# A minibinder for a Naumannella halotolerans polyketide cyclase/dehydrase/lipid transport protein

Target sequence: MAHFRRLIRSDLPPATVFAAVLDLQGHTEVVPFTQSSTTDGRPVGENSELLGLTRIGPLTVRDTMTVIEFRPPGDGRAGYCLLVKTGRVVLGWIELSVSDSGLGGSVLRWEQEISISHLPRLFDPLLGPVAGLGYGFALHRLLRRAR

Starting binder: HDDDDELREAIAFLRELFRRFARRHHAHVEFRVRVERDDHGRRRVRIRIHVRYRDEDGYLDTIDINVRAPGFPTGNPESVDLLKFVIVQFIDRA

Structure prediction before any mutation:
């Protein structure tokens, strides 16, 4: 089981950051080995069901999750999204918030807990650091796309 | 102690991975490993990594990673090599 948290400061507005990090087409383009989509083909929103397919060598891993809370930034409140994993292999949750940093910029907090069952051949101490770096590359690339 | 050797190898790999990341991105990296005991005396490994850096666009990123695992299960060397390859691909693309 691995837990990681990222704090990223950006000069992009909160609404732009929030939309960018939840853009699943963007995730598919920037996350290696992974295709991400909503099951209904719509943008991520309240009660969306998401499907991620990750291919690592001969293995395909299904990663499904549901959006439990979805609040775009506005009305003096930070943007917030809570996603809970719903599959049997990839377990955990993702919590993110996007707040105003002043001067028109943003602070993105991305927090995640992840564990993978039924993969005893993978080394658990390596999973967290790999996931943390991989999500770091994805988040920065997603923000770059939004510029 | 085969478990200890596997742990040392994995830790050395992670240290090298983050050292390469630090060179590429001029990052500050803190890397700590502890062996803990639960209420039943069972060994657990905790790895804590803290990274601070700016990306190519000037965005400040702070990364905190906490890994807790019961000791290493008997490792599969082929699985470890695959993971190392995947990690190197991520780093080279950064």
């Amino acid at each position: 089981m691995a837990h990681f948290r990222r704090l990223i400061r950006s000069d992009l507005p909160p609404a732009t950051v929030f939309a960018a990090v939840l853009d699943l087409q963007g995730h598919t383009e920037v996350v290696p080995f992974t295709q991400s989509s909503t099951t209904d083909g719509r943008p991520v929103g309240e009660n969306s069901e998401l499907l991620g397919l990750t291919r690592i060598g001969p293995l395909t891993v299904r990663d499904t999750m549901t959006v439990i809370e979805f609040r775009p930034p506005g009305d003096g409140r930070a943007g917030y999204c809570l996603l809970v994993k719903t599959g049997r292999v990839v377990l955990g949750w993702i919590e993110l918030s996007v707040s105003d940093s002043g001067l028109g910029g943003s602070v993105l907090r991305w927090e995640q807990e992840i564990s993978i069952s039924h993969l005893p051949r993978l080394f658990d101490p390596l999973l967290g650091p790999v996931a943390g770096l991989g999500y770091g590359f994805a988040l920065h690339r997603l923000l770059r796309r939004a510029r | 102690h085969d478990d200890d050797d596997e742990l040392r190898e994995a830790i050395a790999f992670l240290r090298e991975l983050f050292r390469r990341f630090a060179r590429r991105h001029h990052a500050h990296v803190e890397f700590r490993v502890r062996v803990e005991r639960d209420d039943h005396g069972r060994r657990r490994v905790r790895i804590r990594i803290h990274v601070r850096y700016r990306d190519e666009d000037g965005y400040l990123d702070t990364i905190d990673i906490n890994v807790r695992a019961p000791g290493f299960p008997t490792g599969n060397p082929e699985s470890v090599d695959l993971l190392k390859f995947v990690i190197v691909q991520f780093i080279d693309r950064a």

The site combines a target strand, running from A2 to S10, with a helical surface that is hydrophobic around P125, L126, P129, L133 and F137 and polar around H140 and R144. The binder's third strand pairs with the target strand, and its two helices cover the hydrophobic patch. All structures and outcomes here come from prediction, and none is a laboratory measurement.

## The paired strand

Trial 1 is D57W+L60Q. Binder loop residue D57 forms a salt bridge with target R144, and L60, in the third strand, makes a backbone hydrogen bond to target R9. The variant ranks about level with the starting design, which remains the current lead. W57 lies against R144 without the charge pair, and Q60 keeps the backbone bond, so neither original side chain seems essential.

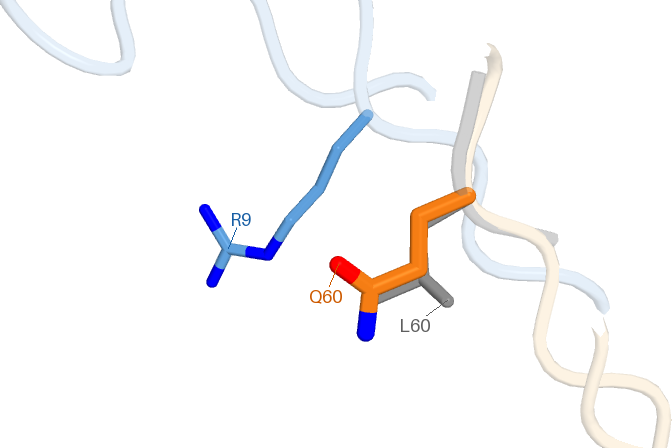
L60Q beside target R9, with the old side chain gray, the new one orange and target residues blue. In every panel, a dashed line is a polar contact in that particular model; the text goes by what most predictions agree on, which may be fewer bonds.

Trial 2 makes L60R alone, at the same position opposite target R9. It ranks worse. R60 hardly reaches R9, and the backbone bond is lost. Since neutral glutamine preserves that bond, repulsion between the arginines is a likely cause.

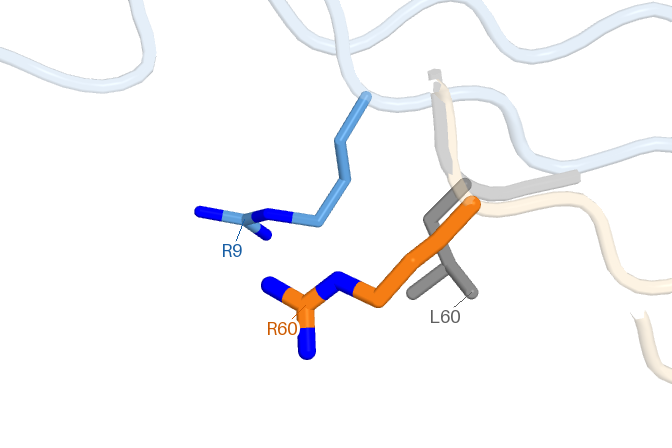
L60R with target R9.

Trial 3 is I63L, further along the strand, where isoleucine rests on target R6. It is predicted to bind more tightly and becomes the current lead. L63 touches F4 and G132 as well as R6. Leucine branches farther from the backbone, which may suit the space between the target's strand and helix.

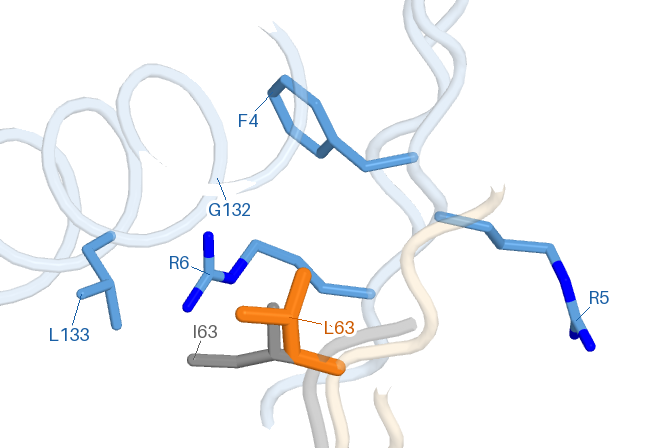
I63L among target F4, R5, R6, G132 and L133.

## The flanking loops

Trial 4 is A69V+P73A. Binder A69 ends the third strand and grazes target P125, while loop residue P73 sits on R121 and L122. The ranking is essentially unchanged, so the current lead stays. V69 settles against P125 and A73 has no stable contact, so a small gain may offset a small loss.

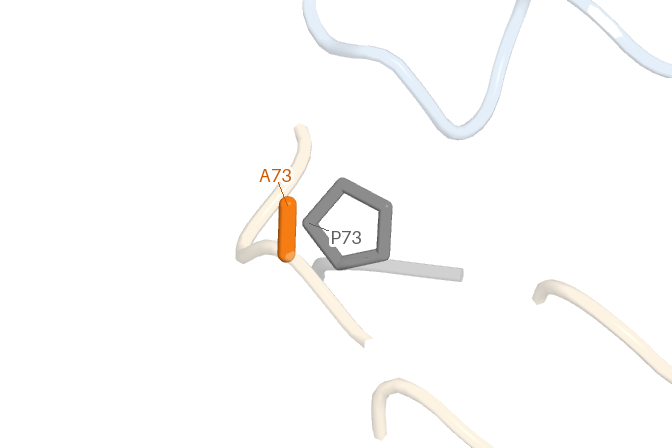
P73A, with the old binder laid onto the new pose and no target residue near enough to draw.

Trial 5 is E56R+S79A. Binder loop residue E56 pairs with target R144, and S79, in the second helix, touches F123. The prediction is about the same, and neither swap is kept. R56 lies against R144 despite their like charges, and A79 loses steady contact. Both original contacts appear dispensable.

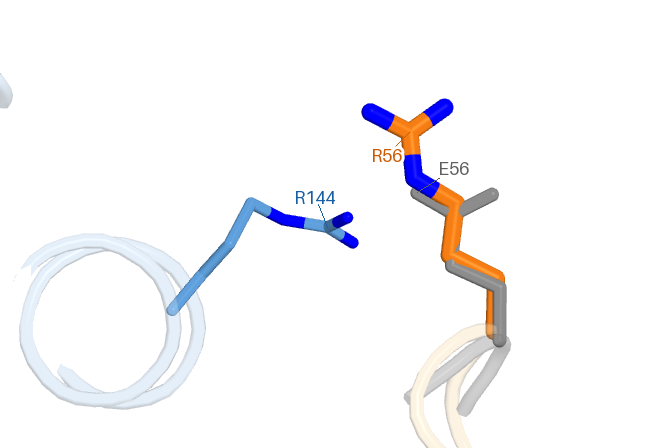
E56R beside target R144.

## Around target H140 and R6

Trial 6 is D55H. Binder D55, in the second strand, lies against target H140 and hydrogen bonds to it. The variant comes out far behind in the prediction. H55 keeps both interactions, but binder Y53 loses its own bond to H140. That alone hardly explains so large a drop; the small size or negative charge of aspartate may matter.

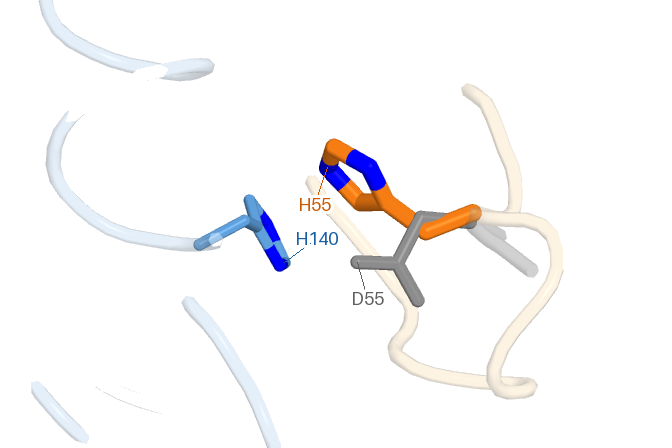
D55H beside target H140.

Trial 7 is L63A+F90I. Binder L63 touches target F4, R6 and G132, and F90, in the second helix, rests on G134. The pair ties with the current lead and is not carried forward. A63 reaches only R6, I90 brushes P32 and F33, and binder I65 and V67 shift onto G132 and G128. This repacking may compensate, and it suggests that bulk at 63 is not required.

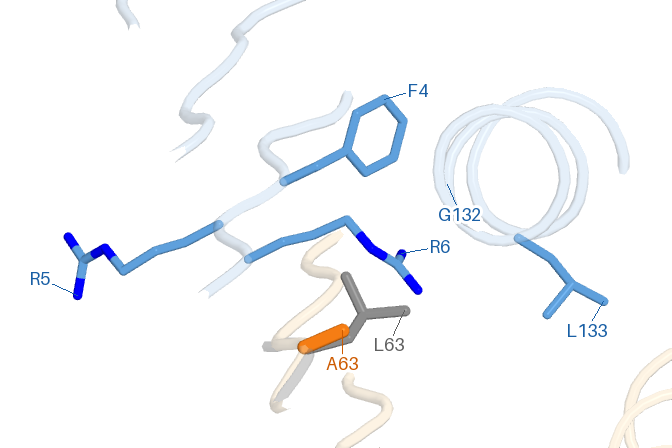
L63A among target F4, R5, R6, G132 and L133.

Trial 8 is D61N+F72Y. Binder D61, in the third strand, forms a salt bridge with target R6, hydrogen bonds to H140 and touches I8. Loop residue F72 lies on P125. The variant is expected to be a weaker binder. N61 only skims its neighbours, Y72 has no stable contact, and binder Y59 loses its hold on S10 and L143. Removing the charge beside R6 is a plausible cause, though F72Y may contribute.

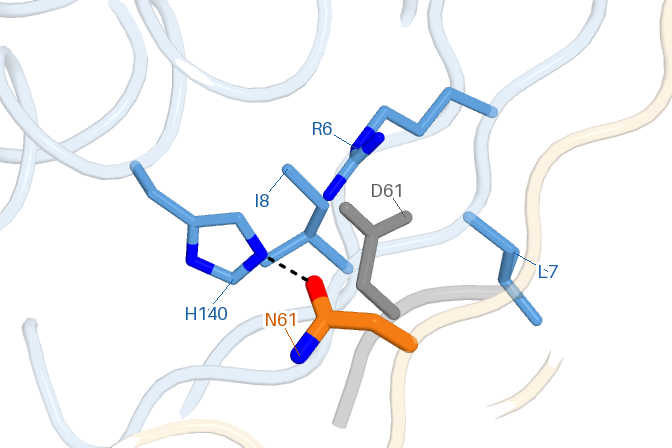
D61N with target R6, L7, I8 and H140.

## The middle and ends of the paired strand

Trial 9 is D57E+T62I. Binder D57 pairs with target R144, and T62 shares a backbone hydrogen bond with L7. The variant ranks far worse. The model cannot place it with confidence, so there are no reliable contacts to explain the result.

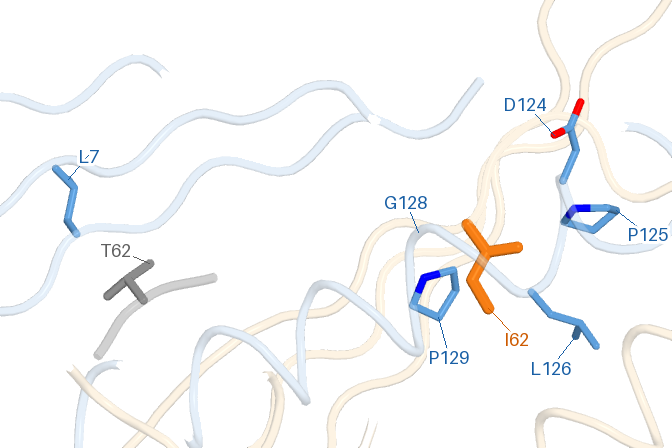
T62I laid onto the earlier design's pose, with target L7, D124, P125, L126, G128 and P129.

Trial 10 is T62V+V67L. Binder T62 again supplies the backbone bond to target L7, and V67 rests on P125 and P129. This design is far less likely to bind, by the model, and its placement is also uncertain. Both replacements for T62 remove its hydroxyl, which hints that the group matters, but neither is tested alone.

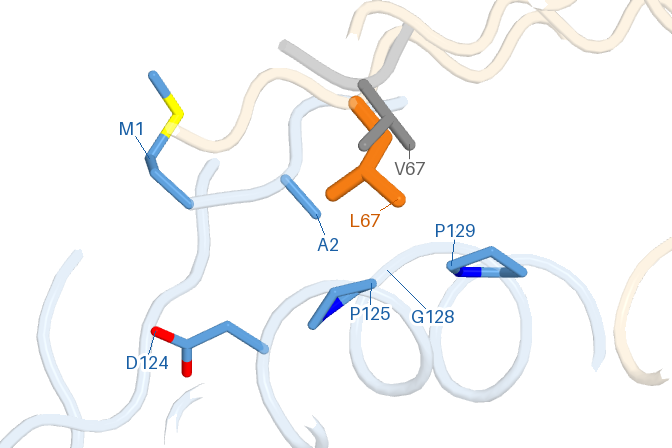
V67L with target M1, A2, D124, P125, G128 and P129.

## The H140 contact and its neighbours

Trial 11 is D55R+L63M. Binder D55 hydrogen bonds to target H140, and L63 touches F4, R6 and G132. The pair falls far behind in the prediction. R55 bonds to the backbone of R9 instead, and M63 reaches L133 and G136 while leaving F4. The Y53 bond to H140 and the D57 salt bridge to R144 disappear. A long, positive residue probably disturbs this basic region, though the methionine's share is unknown.

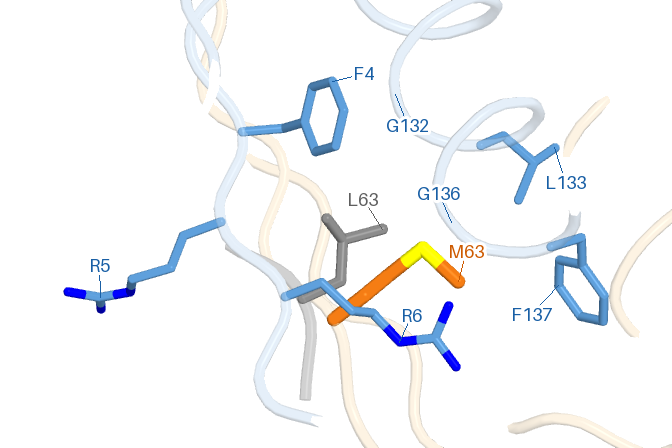
L63M among target F4, R5, R6, G132, L133, G136 and F137.

Trial 12 makes D55Q alone, again replacing the binder's hydrogen bond partner for target H140. It is predicted to bind far more weakly. Q55 still bonds to H140, but binder Y59 slips off L143 and R147. As with histidine, keeping the hydrogen bond appears insufficient.

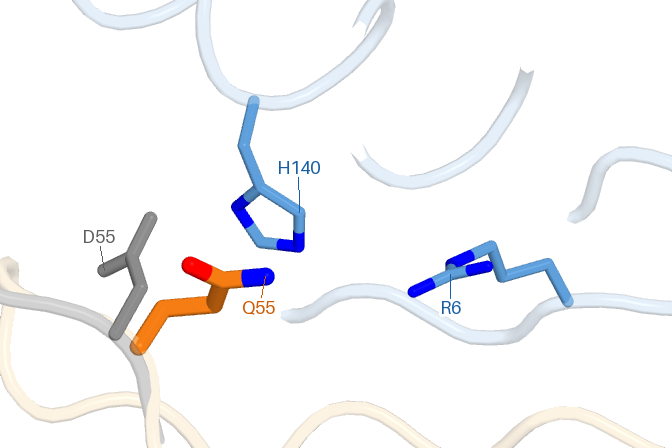
D55Q with target R6 and H140.

Trial 13 is D55E+A69G, changing the binder aspartate at target H140 and the alanine that grazes P125. It ranks far worse. No dependable pose emerges. Glutamate keeps the charge, so side-chain length may be the problem common to every swap at 55, although the flexible glycine could also be responsible here.

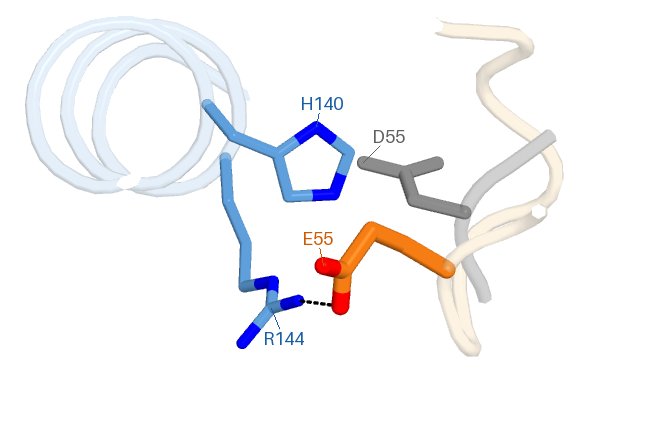
D55E with target H140 and R144.

## The hydrophobic patch and the strand beside it

Trial 14 is L14I+A94M. Binder L14, in the first helix, sits on target L126 and P129, and the terminal A94 touches F137. The variant comes out ahead in the prediction and becomes the current lead. I14 adds P125 and M94 adds L133. Binder F13 also meets L126, while L17 and L83 lose contacts. A closer hydrophobic fit is the likely reason, though neither swap can be credited separately.

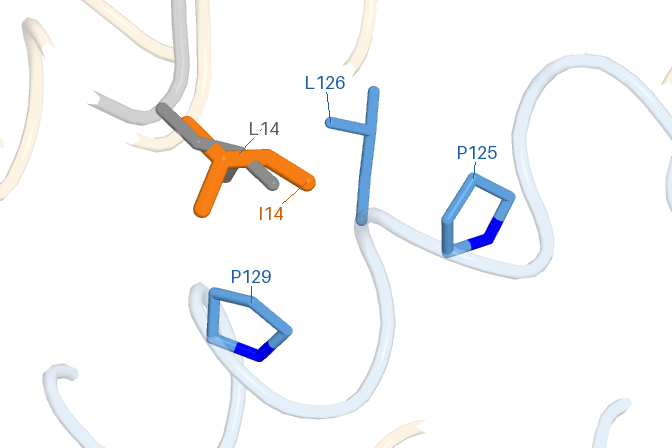
L14I against target P125, L126 and P129.

Trial 15 is D61R+L63R. Binder D61 engages target R6, I8 and H140, and L63 rests on F4 and R6. The design is expected to be a far weaker binder. The model finds no convincing placement, plausibly because the swaps remove a salt bridge and crowd positive charge around R6.

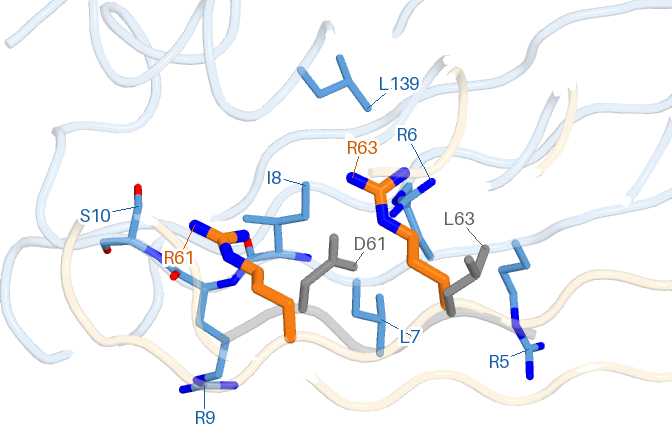
D61R+L63R laid onto the earlier design's pose, with target R5 through S10 and L139.

Trial 16 is F18N+F72L. Binder F18, in the first helix, covers target P129 and L133, and F72 lies on L122 and P125. The pair ranks far worse. Its pose is unreliable. A polar asparagine would suit this hydrophobic patch poorly, but the smaller residue at 72 may also matter.

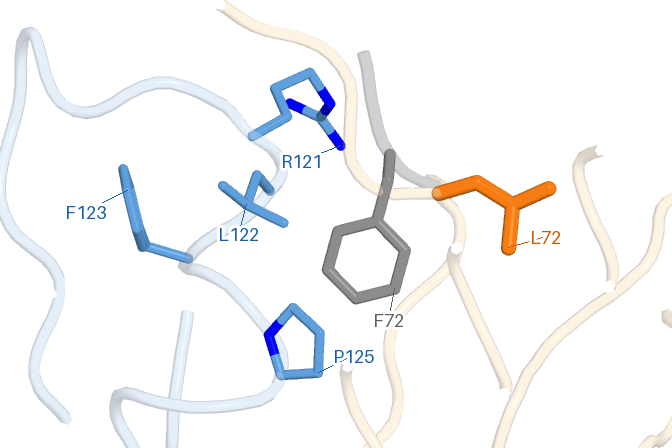
F72L with target R121, L122, F123 and P125.

Trial 17 is V67I+M94S. Binder V67 touches target P125 and P129, and M94 spans L133 and F137. The variant is less likely to bind, by the model. I67 adds G128, but binder I65 leaves P129, and S94 retains only F137. Crowding along the strand or reduced hydrophobic cover at the terminus could account for it.

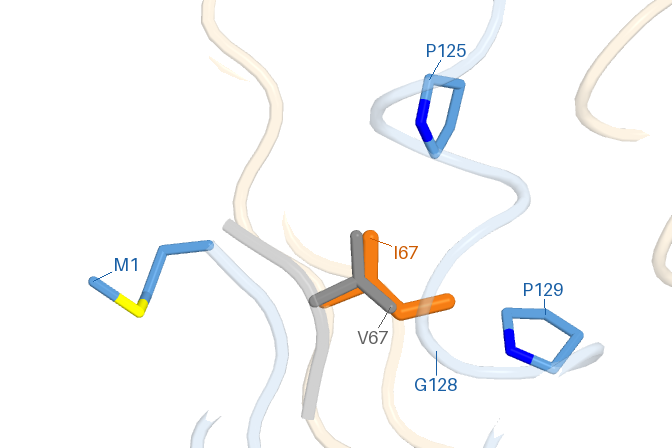
V67I with target M1, P125, G128 and P129.

## The strand ends near R147 and P125

Trial 18 is Y59D+A69V. Binder Y59 begins the third strand and lies against target S10, L143 and R147, while A69 now has no stable contact. The pair is predicted to bind more tightly and becomes the current lead. D59 hydrogen bonds to S10 and forms a salt bridge with R147, despite the like charge of nearby target D11. V69 only brushes P125, so the new polar contacts are the likelier cause, although Y59D is not tested alone.

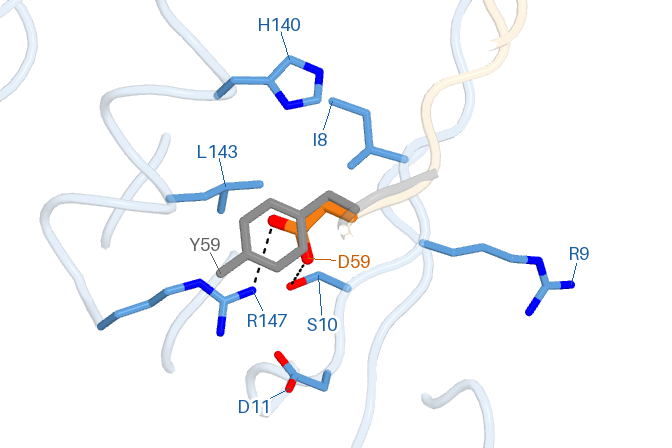
Y59D with target I8, R9, S10, D11, H140, L143 and R147.

## The resulting design

The best design carries L14I+Y59D+I63L+A69V+A94M. It ranks far better than the start, and its predicted interface is confident.

Final binder: HDDDDELREAIAFIRELFRRFARRHHAHVEFRVRVERDDHGRRRVRIRIHVRYRDEDGDLDTLDINVRVPGFPTGNPESVDLLKFVIVQFIDRM

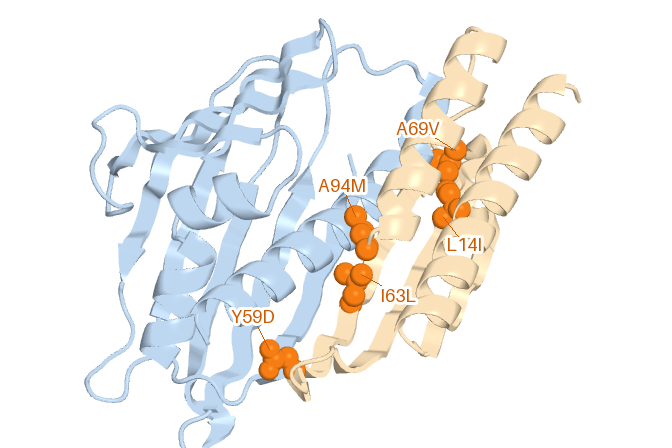
The final complex, with the target pale blue, the binder pale orange and side chains that differ from the start as orange spheres.

## What this target wants

The predictions favor a binder strand that pairs through residues 60, 62, 64 and 66 with target R9, L7, R5 and H3, flanked by short acidic side chains. Aspartate at 55 against H140 has the firmest support. Aspartates at 61, facing R6 and H140, and at 59, facing S10 and R147, are supported by paired swaps. The charges at 56 and 57 appear more negotiable.

On the helical patch, the predictions favor hydrophobic cover: binder I14, F18 and V67 around target P125 and P129, and M94 over L133 and F137. At 63, leucine ranks above isoleucine beside target F4 and R6.

The clearest things to avoid are a larger residue at 55 and arginine at 60. Paired swaps also argue, less directly, against removing the charge at 61, making 62 hydrophobic, enlarging 67, replacing F72, or putting a polar residue at 18 or 94.